Engineer: How does a nanobody grip a patch of prolines, leucines and methionine mixed with charged side chains and exposed backbone? That is the problem posed by this site on a eukaryotic ABM domain-containing protein.

The target: MVYTLTVHLYANEDPESIPRIKAKLIEASRVYKQDKETVDWIVMQDVHDPRAFTIVERFEQESSQKYHLENPYWKTFDPYVVPLLGKPMDLRRHEELDISKEVKVPA

The starting nanobody: QVQLVESGGGLVQAGGSLRLSCAASGFDISTGLTAWYRQAPGKEREWVAAIFGSDGDTKYADSVKGRFTISRDNAKNTVYLQMNSLKPEDTAVYYCYVLRDNQYWGQGTQVTVSA

Analyst: All structures and binding outcomes here are computed rather than measured. Numbering runs sequentially along each chain, with no antibody scheme. The binder's CDR1 and CDR2 meet the target helix around Pro79, CDR3 reaches target Leu69, Met89 and Arg93, and the framework covers target Val82, Pro83, Lys87 and Pro88.

Engineer: Does Gly32Leu/Lys59Tyr in the binder reduce its affinity?

Analyst: Yes, predicted affinity falls sharply. Binder Gly32 only grazes target Trp74, while binder Lys59 rests on target Pro79 and hydrogen-bonds to its backbone. The variant has no reliable pose, and neither substitution can be blamed alone.

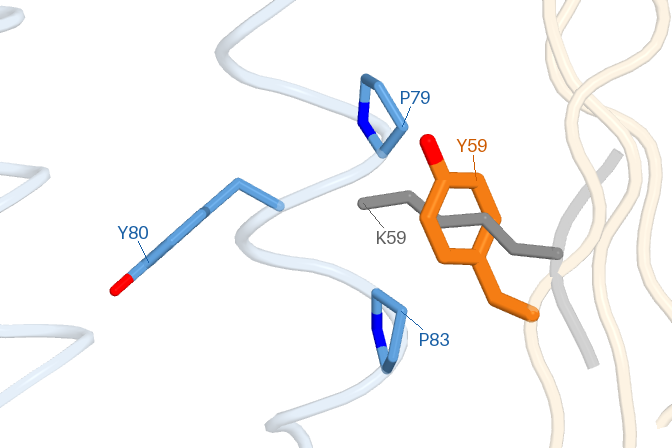
Lys59Tyr, with the old side chain gray, the new one orange, and target Pro79, Tyr80 and Pro83 blue. Each close-up shows one of several predicted models, with close polar atoms joined by dashes; only those that persist from model to model count as bonds in the text.

Engineer: Does Leu99Tyr bring stronger binding than the best design so far?

Analyst: No, modelled binding weakens greatly. Leu99 in CDR3 lies against target Asp78 and Met89. With tyrosine there is no dependable pose; its rigid ring may be too large for the space.

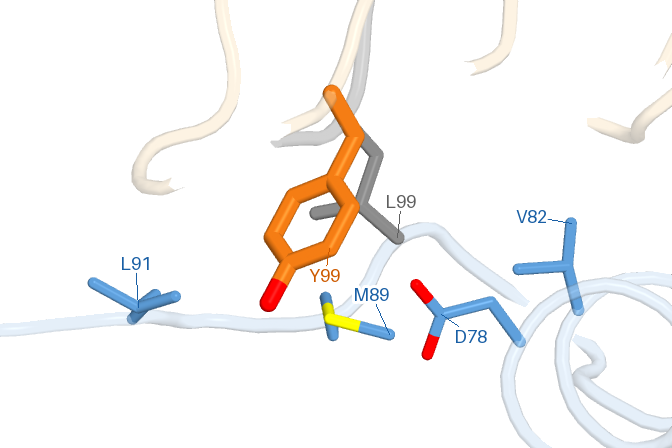
Leu99Tyr, laid onto the earlier pose, with target Asp78, Val82, Met89 and Leu91.

Engineer: Is Thr31Ile/Leu99Ile worse at binding?

Analyst: Yes, it is predicted to be far worse, with no settled pose. Thr31 in CDR1 only brushes target Trp74. Isoleucine branches closer to the backbone than leucine, which could spoil the fit at target Met89, but the two effects cannot be separated.

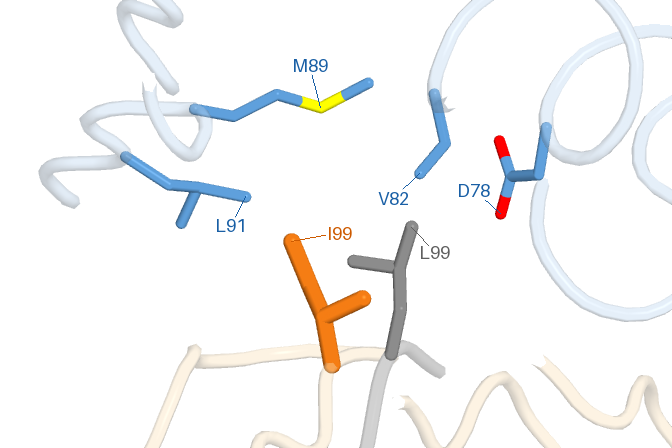
Leu99Ile with target Asp78, Val82, Met89 and Leu91.

Engineer: Claim: Lys59Phe makes a better binder. Agree or disagree?

Analyst: Disagree; predicted binding is far worse, and the pose is uncertain. Phenylalanine cannot donate lysine's hydrogen bond to the backbone of target Pro79, so hydrophobic surface alone seems insufficient here.

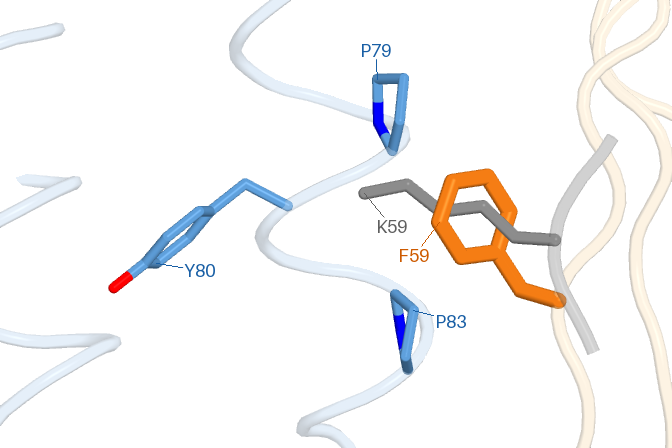
Lys59Phe with target Pro79, Tyr80 and Pro83.

Engineer: Quick question: does Asp55Glu improve binding?

Analyst: Yes, computed binding goes up, and the substitution is carried forward. Neither acid at this CDR2 position keeps a lasting contact with the target, so the contacts do not explain the gain.

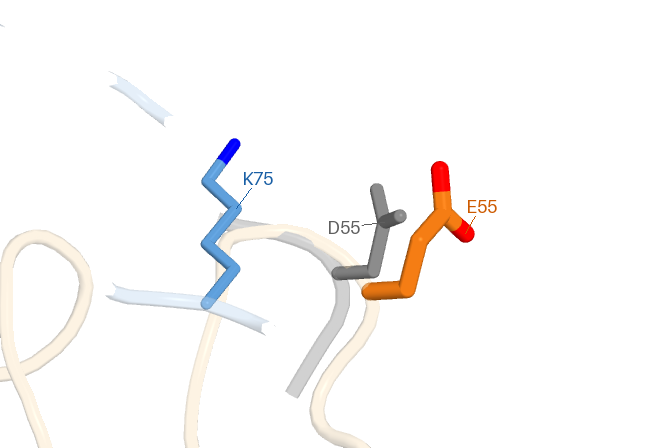
Asp55Glu with target Lys75.

Engineer: Is Lys59Tyr/Asp101Asn expected to increase affinity?

Analyst: No, a large decrease is expected. Asp101 in CDR3 touches target Leu69, and its backbone hydrogen-bonds to target Arg93. The variant cannot be placed reliably. Losing binder Lys59 again is a plausible cause, though the asparagine may contribute.

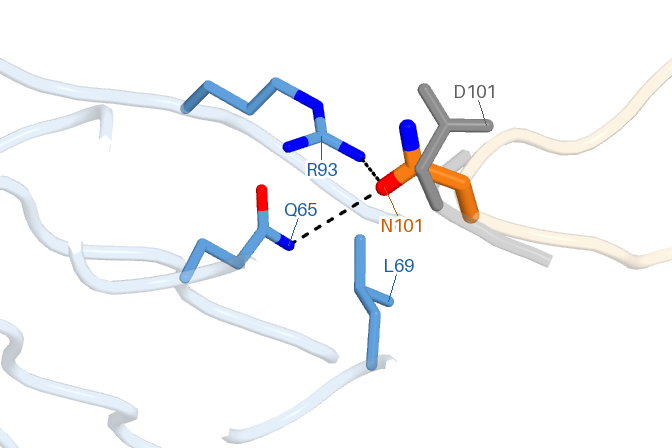
Asp101Asn with target Gln65, Leu69 and Arg93.

Engineer: Does Leu33Pro reduce affinity?

Analyst: Yes, the predicted loss is large. Leu33 in CDR1 sits against target Asp78 and Pro79. Proline gives no trustworthy pose, perhaps because it has less reach and constrains the binder's backbone.

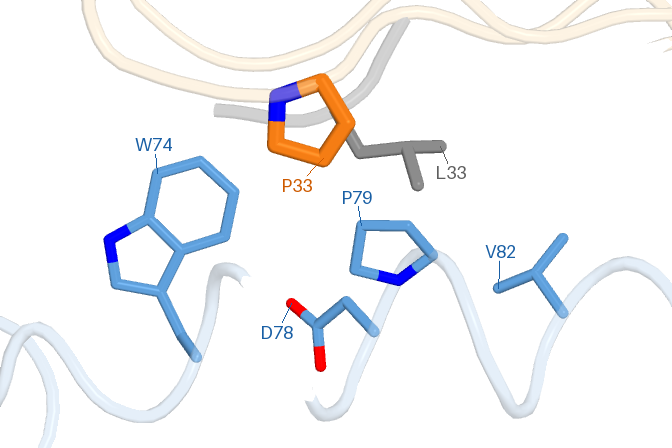
Leu33Pro, laid onto the earlier pose, with target Trp74, Asp78, Pro79 and Val82.

Engineer: Does Leu99Ile/Asp101Glu strengthen binding?

Analyst: No, modelled binding is much weaker. Binder Ile99 gives up leucine's packing on target Asp78 and Met89, merely skimming Met89 and Leu91. Binder Gln103 also stops packing against target Met89. Binder Glu101 keeps aspartate's contacts, which points toward the isoleucine without proving it responsible.

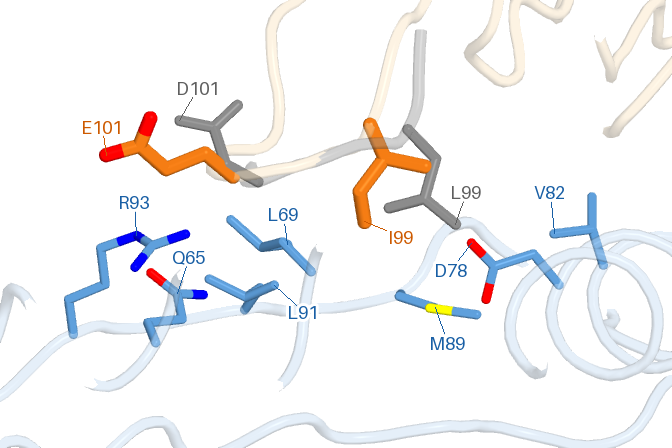
Leu99Ile/Asp101Glu with target Leu69, Asp78, Met89, Leu91 and Arg93.

Engineer: Is Gln103Met worse than the best design so far?

Analyst: Yes, far worse in the prediction. Gln103 in CDR3 both touches target Met89 and hydrogen-bonds to its backbone. Methionine spreads across target Met89, Asp90 and Leu91 but lacks that bond, which apparently matters more than the added packing.

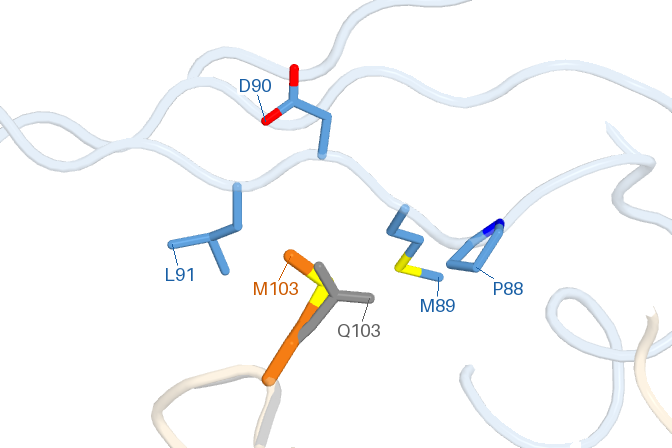
Gln103Met with target Pro88, Met89, Asp90 and Leu91.

Engineer: Claim: Leu33Met/Asn102Gln binds better. Agree or disagree?

Analyst: Agree, it is predicted to bind better, and both substitutions stay. The binder's flexible Met33 keeps target Asp78 and Pro79 and adds Val82. Binder Asn102 by now only grazes target Leu91 and Arg93, whereas the longer glutamine lies against that arginine and hydrogen-bonds to it. Either change could supply the gain.

Nearby, binder Asp101 leaves target Leu69 and switches its backbone hydrogen bond from target Arg93 to Gln65, while binder Leu99 loses target Asp78.

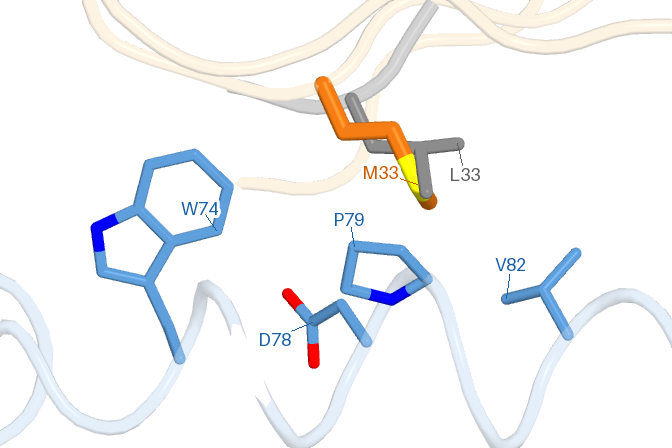
Leu33Met with target Trp74, Asp78, Pro79 and Val82.

Engineer: Does Phe52Leu make it bind better?

Analyst: No, computed binding is worse. Phe52 in CDR2 spans target Trp74 and Pro79, while leucine reaches only the proline. The aromatic ring probably supplies the breadth to cover both.

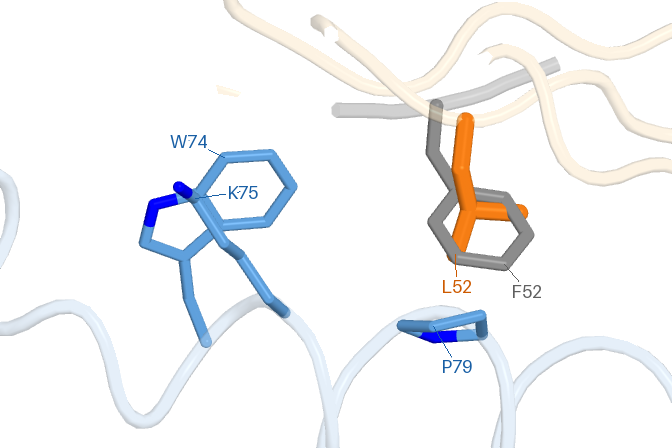
Phe52Leu with target Trp74, Lys75 and Pro79.

Engineer: Is Leu99Trp expected to raise affinity?

Analyst: No, a steep drop is expected. Leucine fits against target Met89, but tryptophan yields no convincing pose. Together with tyrosine and isoleucine, this suggests that both size and shape matter here.

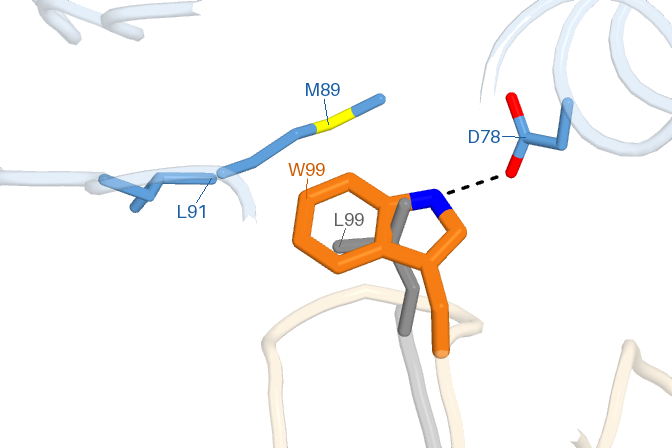
Leu99Trp with target Asp78, Met89 and Leu91.

Engineer: Does Gly53Asp lower affinity?

Analyst: Yes, predicted affinity falls. Gly53 in CDR2 brushes target Trp74 and Lys75; aspartate brushes only the tryptophan. Binder Gln103 gains a hydrogen bond to target Leu91's backbone, but target Pro79 loses its packing with binder Met33 and its bond from binder Lys59, and binder Leu99 leaves target Met89. The added side chain may shift the whole interface.

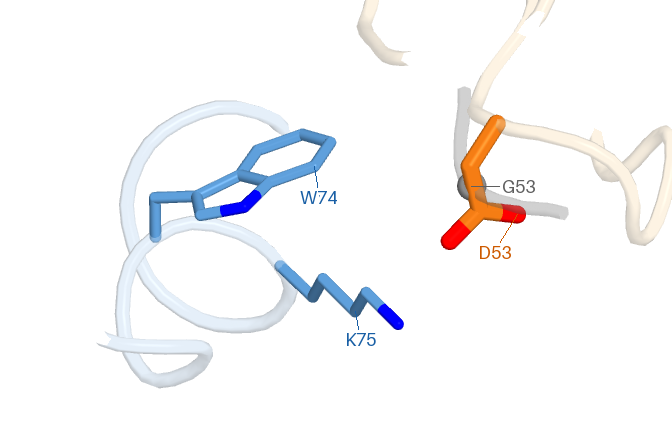
Gly53Asp with target Trp74 and Lys75.

Engineer: Does Gly32Arg bring stronger binding?

Analyst: Yes, modelled binding strengthens, making this the best design so far. Where glycine hardly meets target Trp74, arginine hydrogen-bonds to the backbone of target Leu69. Its length and donor groups probably let CDR1 reach a new anchor.

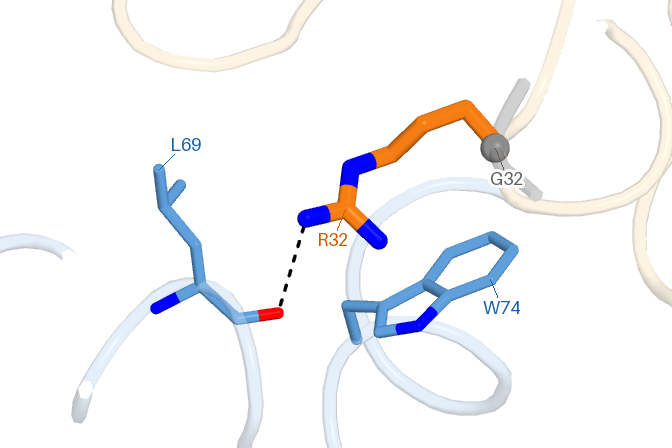
Gly32Arg with target Leu69 and Trp74.

Engineer: Is the Met33His variant a worse binder?

Analyst: Yes, it is predicted to be much worse, and its placement is unreliable. A rigid, polar ring presumably cannot follow target Asp78, Pro79 and Val82 as methionine does.

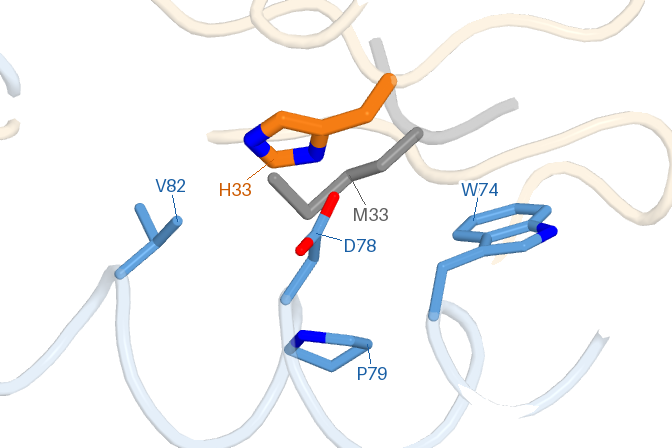
Met33His with target Trp74, Asp78, Pro79 and Val82.

Engineer: Claim: Asp101Leu/Gln103Ile improves binding. Agree or disagree?

Analyst: Disagree; computed binding is far worse. Binder Leu101 touches target Leu69 but loses the backbone bond to target Gln65. Binder Ile103 keeps none of glutamine's hold on target Met89 and Leu91, and binder Leu99 also leaves that methionine. This fits a need for glutamine, although neither substitution is isolated.

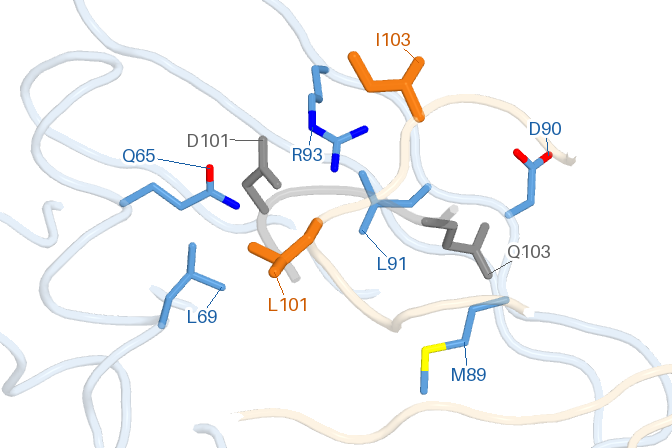
Asp101Leu/Gln103Ile with target Gln65, Leu69, Met89 and Leu91.

Engineer: Does Asp101Glu alone help binding?

Analyst: No, predicted binding stays about the same, so aspartate remains. The bond to target Gln65 survives, as it uses the binder's backbone. Binder Leu99 loses target Met89 without evident cost, so that contact alone cannot explain the earlier losses. The result also casts suspicion on the isoleucine in Leu99Ile/Asp101Glu, though the surrounding design differs.

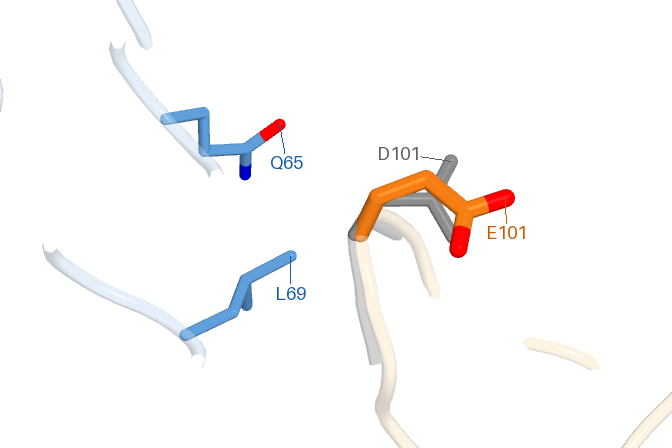
Asp101Glu with target Gln65 and Leu69.

Engineer: Which design is best overall?

Analyst: The one carrying Gly32Arg/Leu33Met/Asp55Glu/Asn102Gln. It is predicted to bind far better than the start, with a confidently modelled interface.

Its sequence: QVQLVESGGGLVQAGGSLRLSCAASGFDISTRMTAWYRQAPGKEREWVAAIFGSEGDTKYADSVKGRFTISRDNAKNTVYLQMNSLKPEDTAVYYCYVLRDQQYWGQGTQVTVSA

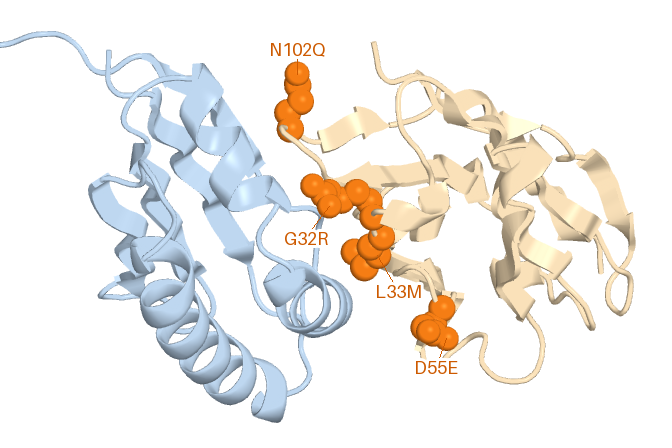
The final complex, with the target pale blue, the binder pale orange and side chains that differ from the start as orange spheres.

Engineer: What does this target want from a binder?

Analyst: The predictions favor long hydrogen-bond donors that reach its backbone: binder Arg32, Lys59 and Gln103 to target Leu69, Pro79 and Met89, respectively. Between them, they favor well-fitted hydrophobic side chains on the binder: flexible Met33 and aromatic Phe52 around target Pro79, and Leu99 beside target Met89.

Binder Gln102 rests on target Arg93, though their hydrogen bond is absent from the final model. Binder position 101 accepts either acid, and Glu55 is favored for unclear reasons. The framework's Tyr37, Glu44, Arg45, Trp47 and Trp105 cover the target around Pro83 and Pro88, but no variant tests them.

In the binder, the predictions argue against aromatics at 59 or 99, proline or histidine at 33, leucine at 52, aspartate at 53, probably isoleucine at 99, and trading Gln103's hydrogen bond for more hydrophobic contact.